Substitutions in a minibinder against a bacterial AMP-binding protein

The target is a bacterial AMP-binding protein, or possibly one domain of it: MKSPSEILPAAAQRYGDKVALIYGGRSFSFNELNDASDRIATALVDRGVRPGQTVSLFSQNRWEWLAAYHGALKAGAVVNPVNVMLTAEELAYVLSDCGSVALFRRCRAGPRRTCPGRAIT

The starting binder is: EEEYDEFIIFKPDLSNEEKKAVIKAILSEDDEALLKKLKLKKKKGDEIIYEKGGALFLAFRIKFNQ

Co-folded model of the target and the binder:
Amino acid sequence: MKSPSEILPAAAQRYGDKVALIYGGRSFSFNELNDASDRIATALVDRGVRPGQTVSLFSQNRWEWLAAYHGALKAGAVVNPVNVMLTAEELAYVLSDCGSVALFRRCRAGPRRTCPGRAIT
Amino acid sequence: EEEYDEFIIFKPDLSNEEKKAVIKAILSEDDEALLKKLKLKKKKGDEIIYEKGGALFLAFRIKFNQ
Repeated sequence: MKSPSEILPAAAQRYGDKVALIYGGRSFSFNELNDASDRIATALVDRGVRPGQTVSLFSQNRWEWLAAYHGALKAGAVVNPVNVMLTAEELAYVLSDCGSVALFRRCRAGPRRTCPGRAIT
Repeated sequence: EEEYDEFIIFKPDLSNEEKKAVIKAILSEDDEALLKKLKLKKKKGDEIIYEKGGALFLAFRIKFNQ
């Protein structure tokens, strides 16, 4: 049985540049999704995420979510998908309860929606 | 208006209250208030728009459009 972390690499090997999904009017190939997830896995491992640790995904299901999901799996992490409707307090409780070491989220850049790492002007 | 995705990686041994404070500040959209409250500092003159670190967490952005 293949582990969940091997599903996307196997699909990319089999289907290559064929379209894997269409999102927001854009097409994404299996290779593109696999490559993005490889970059995410590398970034997580380089920054201290280790096998068996939990990574929580606090984002709507988009192509970026799927890349993060498979990237975390490739890093050996346990993935904890979290309801995007949670408040900050509810999210903090869930992350503490499951022991998450990392959180994935989506942000909008703009006057009223600034995130950590705000662009420098 | 540009959207981006990021990972927040908590430093080891954060208390539940520290983790909660980081999450609340991150979602409040007031980055400077968070840095001051948690005694975090941005790297001056070398702030990486895609990576931010501190005593309590490390944040980095992932660009999917390349």

All structures and binding effects here are computed, not measured.

The first mutant is F60Y+I62V. Binder Phe60 lies against the target's Ala43 and Arg47, and binder Ile62 against its Ile40. The pair is predicted to improve binding. Both new residues keep those partners, while binder Phe7 gains target Val55 and binder Phe64 gains target Arg39 and Phe104. The neighbours may settle better, though neither substitution can be credited alone. This mutant becomes the parent sequence.

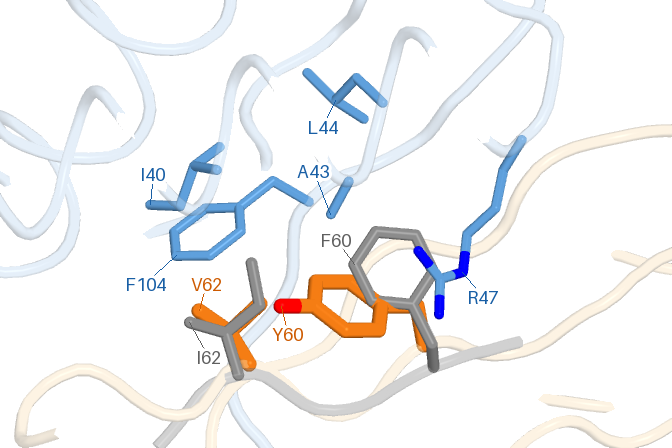
F60Y+I62V near target Ile40, Ala43 and Arg47, with old side chains gray, new ones orange and target residues blue. Dashes in these pictures mark polar contacts in a single prediction; the text follows the consensus of the predictions, so the two can differ.

In F7Y+E29W, binder Phe7 starts among the target's Ile40, Leu44, Val55, Ala68 and Phe104, while Glu29 has no steady partner. Predicted binding drops sharply, and the complex cannot be placed reliably. Burying a hydroxyl in that greasy pocket is a plausible cause, although the tryptophan may contribute.

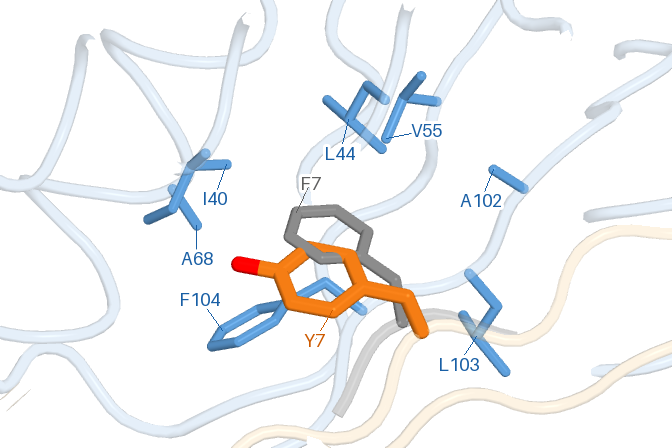
F7Y with target Ile40, Leu44, Val55, Ala68 and Phe104.

E1D+E3D+E6D shortens three binder glutamates that form salt bridges with the target: Glu1 with Arg108, Glu3 with Arg106 and Arg108, and Glu6 with Arg105. The modelled association seems to hold. Asp1 loses its bridge, but Asp3 and Asp6 keep theirs, which may suffice. The parent sequence stays.

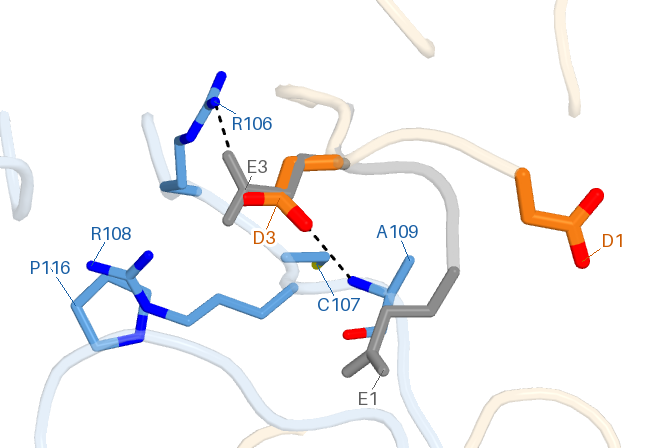
E1D and E3D with target Arg106, Arg108 and Ala109.

E1D+E3D shortens only the binder acids paired with target Arg106 and Arg108. It makes predicted binding no different and is not kept. This time Asp3 also loses its bridges, though it hydrogen-bonds to the backbone of target Ala109, so these terminal charge pairs appear dispensable.

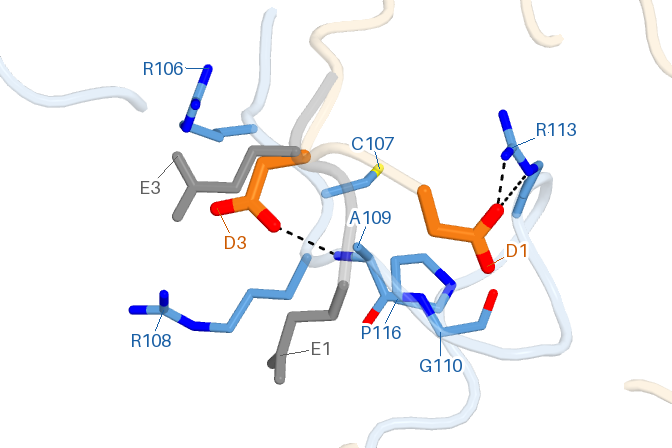
E1D+E3D with target Arg106, Arg108, Ala109 and Gly110.

In E1D+K11A+L27M, binder Glu1 pairs with target Arg108, Lys11 has no steady contact, and helical Leu27 meets the target's Ala88, Leu91 and Arg105. The computed change in binding is an increase. Asp1 only grazes Arg108, Ala11 stays unengaged, and Met27 trades Arg105 for Phe58. Flexible methionine may suit this hydrophobic patch, though its effect is not isolated. This is the new parent sequence.

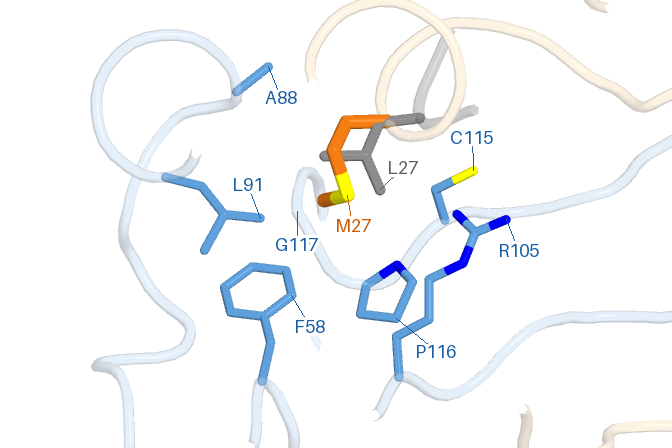
L27M with target Phe58, Ala88, Leu91 and Arg105.

I23V+K42R+L58P alters binder Ile23, which rests on the target's Leu91, Ala92 and Leu95; Lys42, which has no steady partner; and Leu58, which touches target Arg47. The complex is predicted to weaken greatly. Val23 falls short of Leu95 and Pro58 leaves Arg47. Proline also lacks a backbone NH and may disrupt the binder strand it occupies.

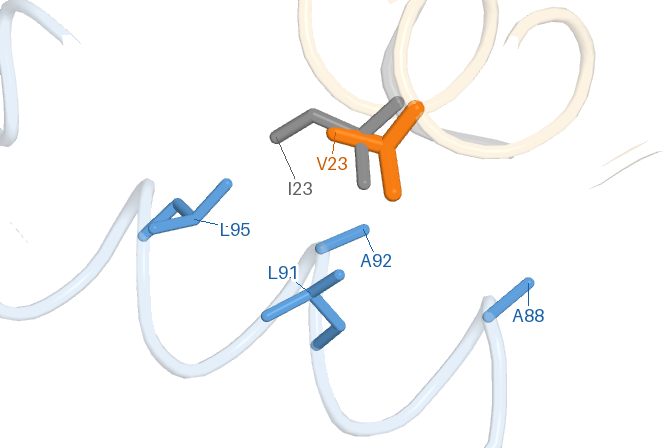
I23V with target Leu91, Ala92 and Leu95.

L40I+K52Y changes two binder strand residues, neither in steady contact with the target. It is predicted to improve binding by a wide margin. The new residues make no steady contact either, but binder Glu3 gains target Ile120, Asp31 pairs with target Arg118, and Leu38 reaches target Pro116. Isoleucine and tyrosine both favor strands, so a better-supported fold may present these residues more effectively. Both substitutions join the parent sequence.

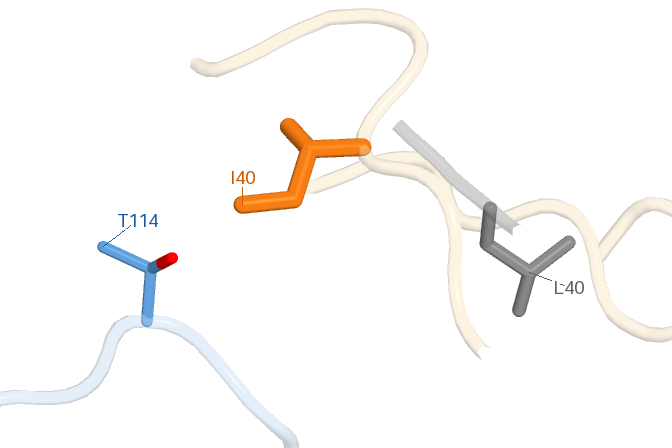
L40I near target Thr114, with the old binder laid onto the new pose.

In E2Y+I8W, binder Glu2 and Ile8 start with only backbone hydrogen bonds, to target Ala109 and Leu103 respectively. Predicted binding goes down. Both bonds survive, Tyr2 leans on Ala109, and Trp8 meets the target's Leu103 and Arg105. However, the binder's links from Asp31 to target Arg118 and from Tyr50 to the target Cys115 backbone disappear. The added bulk may displace that target loop.

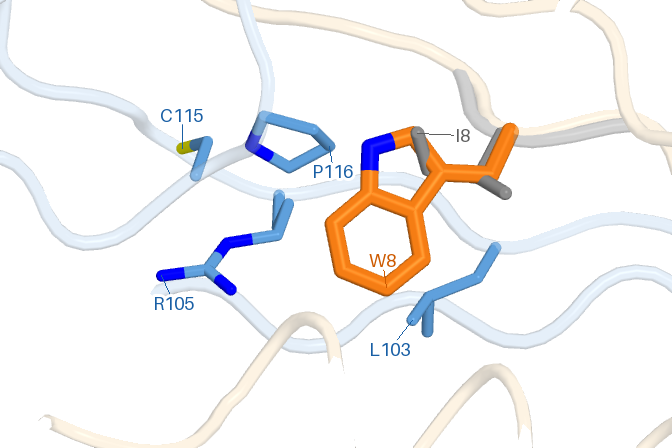
I8W with target Leu103, Arg105, Cys115 and Pro116.

K20Y+F64L+Q66L replaces binder Lys20, beside the target's Ala92, Tyr93 and Ser96; Phe64, against its Ile40, Trp63, Glu64, Ala67 and Phe104; and Gln66, against its Arg39. The predicted association seems unchanged. Tyr20 keeps Ala92 and Tyr93, Leu64 loses Ala67 and Phe104 but gains Ala36, and Leu66 finds Phe28, Glu32 and Trp63. Gains may offset losses, and the mutant is set aside.

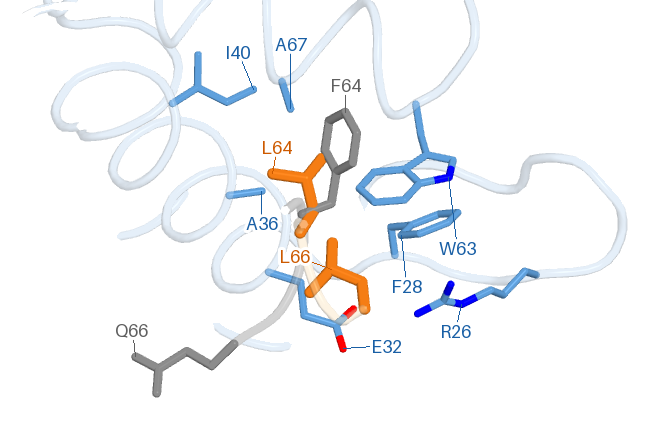
F64L+Q66L with target Phe28, Ala36, Ile40 and Trp63.

In E2Q+F10M+L58S, binder Glu2 bonds through its backbone to target Ala109, Phe10 covers the target's Leu95, Val101 and Ala102, and Leu58 touches its Arg47. The combination makes modelled binding no different and is not kept. Gln2 retains its bond, Met10 holds only Val101, and Ser58 lets go of Arg47. That contact therefore looks expendable, so its loss is unlikely to explain the earlier proline mutant.

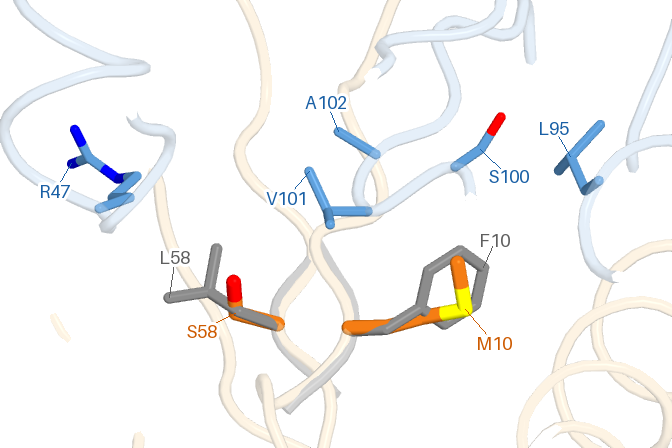
F10M+L58S with target Arg47, Leu95, Val101 and Ala102.

E29D+I48Y changes binder Glu29, which brushes target Arg118, and Ile48, which rests on target Thr114. No change in binding is computed. Asp29 makes a backbone hydrogen bond to Arg118, while Tyr48 only skims target Arg113. These may be small, offsetting adjustments, and the parent sequence stands.

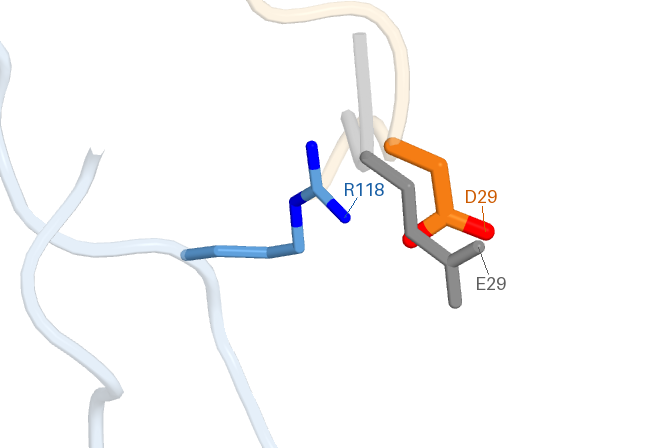
E29D with target Arg118.

In I40A+E47M, binder Ile40 has no steady target contact, and binder Glu47 forms a salt bridge with target Arg47. The modelled complex weakens greatly. Met47 touches the arginine but cannot pair with its charge. Ala40 remains unengaged, and the contacts with target Pro116, Arg118 and Ile120 that arrived with L40I+K52Y all vanish. This suggests that position 40 supports the interface from within the binder.

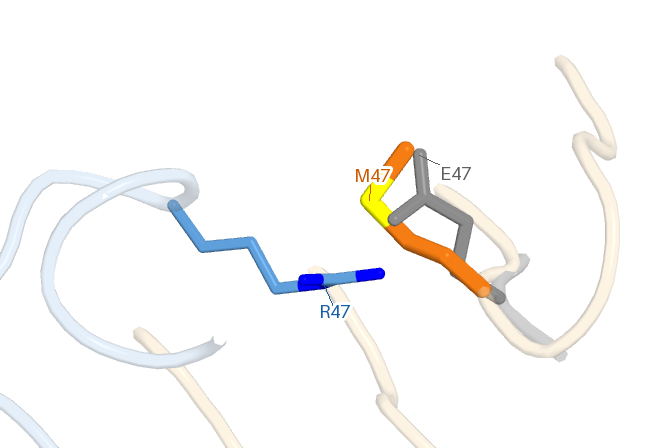
E47M with target Arg47.

E3Q+D5E+L58I alters binder Glu3, paired with target Arg106 and Arg108; Asp5, paired with target Arg62 and Arg106 near the like-charged target Glu64; and Leu58, beside target Arg47. It is expected to impair binding. Ile58 keeps its contact, Gln3 exchanges its bridges for a hydrogen bond to Arg106, and Glu5 loses Arg62. Since position 3 shed its bridges harmlessly before, the longer acid at position 5 is the likelier cause.

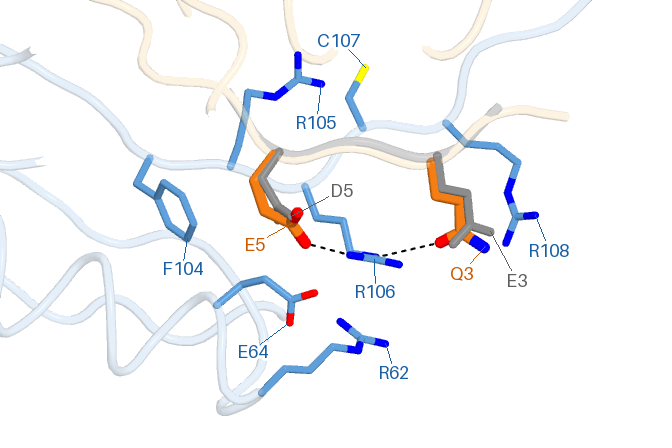
E3Q and D5E with target Arg62, Glu64, Arg106 and Arg108.

In E2D+K19W, binder Glu2 and Lys19 hydrogen-bond to the target backbone at Ala109 and Ser100 respectively. Predicted binding falls steeply. Both bonds are lost, Trp19 lies against target Leu95, and the binder shifts, with its Asp5 now pairing backbone to backbone with target Cys107. The bulky ring may push the strand out of register, although Asp2 could share the blame.

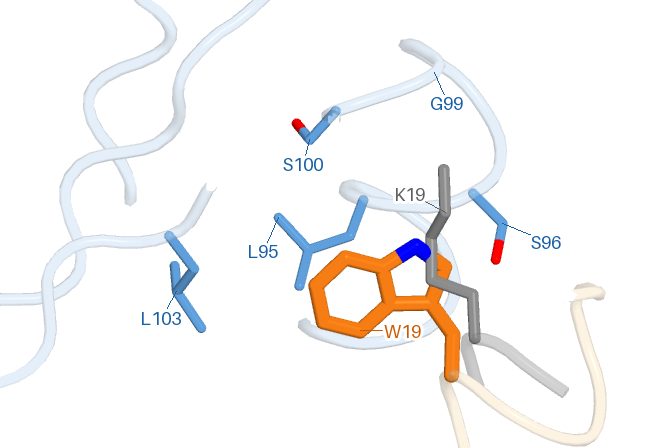
K19W with target Leu95, Ser96 and Ser100.

D5E+F64N changes binder Asp5, which bridges target Arg62 and Arg106, and Phe64, in the patch around the target's Ile40, Trp63 and Phe104. The predicted association seems to deteriorate severely. The binder moves, Glu5 loses both bridges, and Asn64 leaves the patch for target Arg26. Leucine was tolerated at position 64, so losing hydrophobic character probably compounds a poor fit of Glu5.

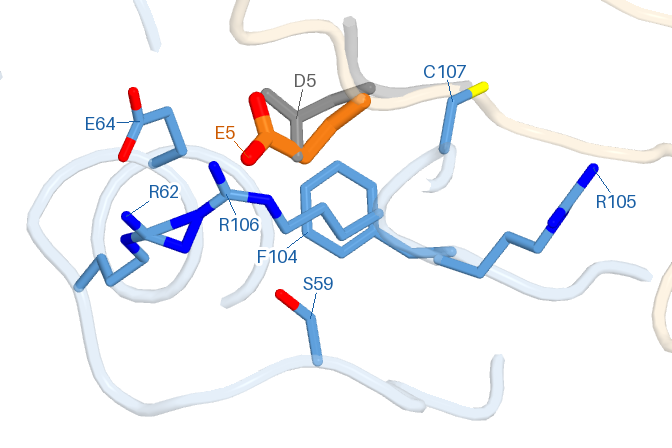
D5E with target Arg62, Glu64, Phe104 and Arg106.

In I8P+K20V+I26M, binder Ile8 pairs its backbone with target Leu103, Lys20 lies along the target's Ala92, Tyr93 and Ser96, and Ile26 meets its Arg105 and Pro116. These substitutions make predicted binding far weaker, leaving no trustworthy arrangement to inspect. Proline cannot donate a backbone hydrogen bond and probably breaks the strand pairing, though the two helix substitutions may add to the damage.

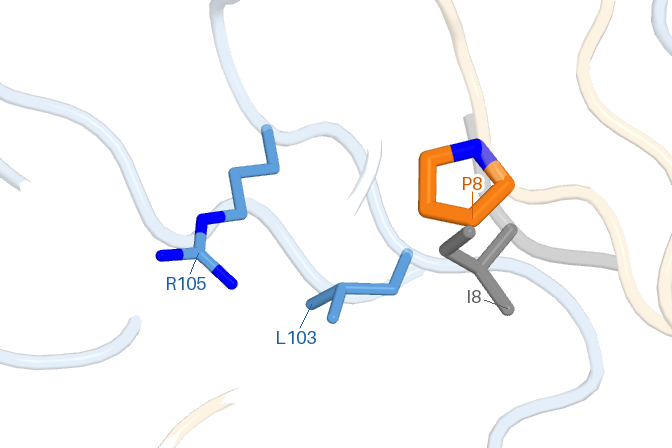
I8P with target Leu103 and Arg105.

F10N+D31E replaces binder Phe10, over the target's Leu95, Val101 and Ala102, and Asp31, paired with its Arg113 and Arg118. The computed change in binding is a large decrease. Asn10 keeps only the backbone bond to Val101, and Glu31 loses both bridges. Methionine was tolerated at position 10, so polarity there may be costly, but the two effects cannot be separated.

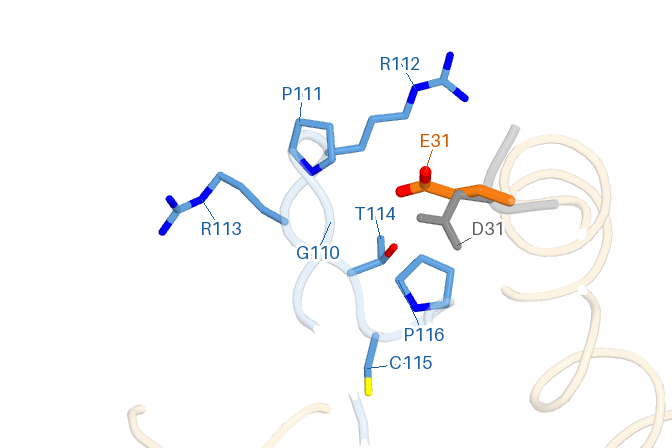
D31E with target Arg113, Thr114 and Pro116.

The best design, predicted to bind far better than the start, carries E1D+K11A+L27M+L40I+K52Y+F60Y+I62V: DEEYDEFIIFAPDLSNEEKKAVIKAIMSEDDEALLKKLKIKKKKGDEIIYEYGGALFLAYRVKFNQ

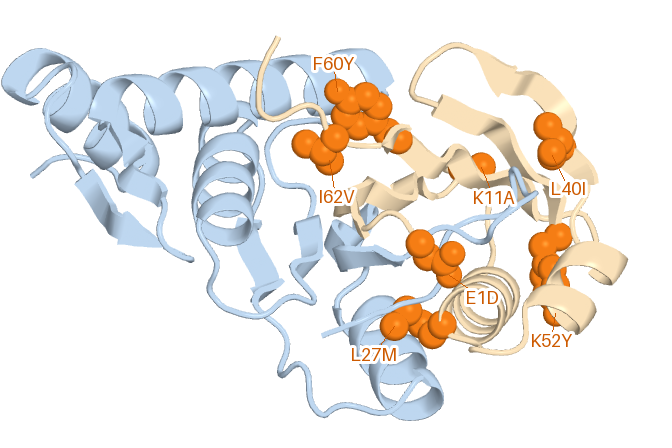
The whole final complex, with the target pale blue, the binder pale orange and side chains that differ from the start as orange spheres.

The predictions favor a binder whose first strand pairs backbone to backbone with the target from Val101 to Ala109. Along it, they favor phenylalanine at position 7 for the pocket around target Ile40, Leu44 and Phe104, a hydrophobic residue at 10, and a short aspartate at 5 for target Arg62 and Arg106. Binder Ile23 and Met27 cover the hydrophobic surface around target Leu91, Lys19 reaches the target Ser100 backbone, and position 64 does best with a nonpolar side chain against target Ile40 and Trp63. Binder Asp31 and Glu47 suit nearby target arginines, while Ile40 and Tyr52 may help through the binder's own fold.

The predictions argue against proline in the binder's strands, a hydroxyl at 7, tryptophan at 8 or 19, asparagine at 10 or 64, glutamate at 5 or 31, and alanine at 40. Each was tried alongside other substitutions, so these warnings remain inferences.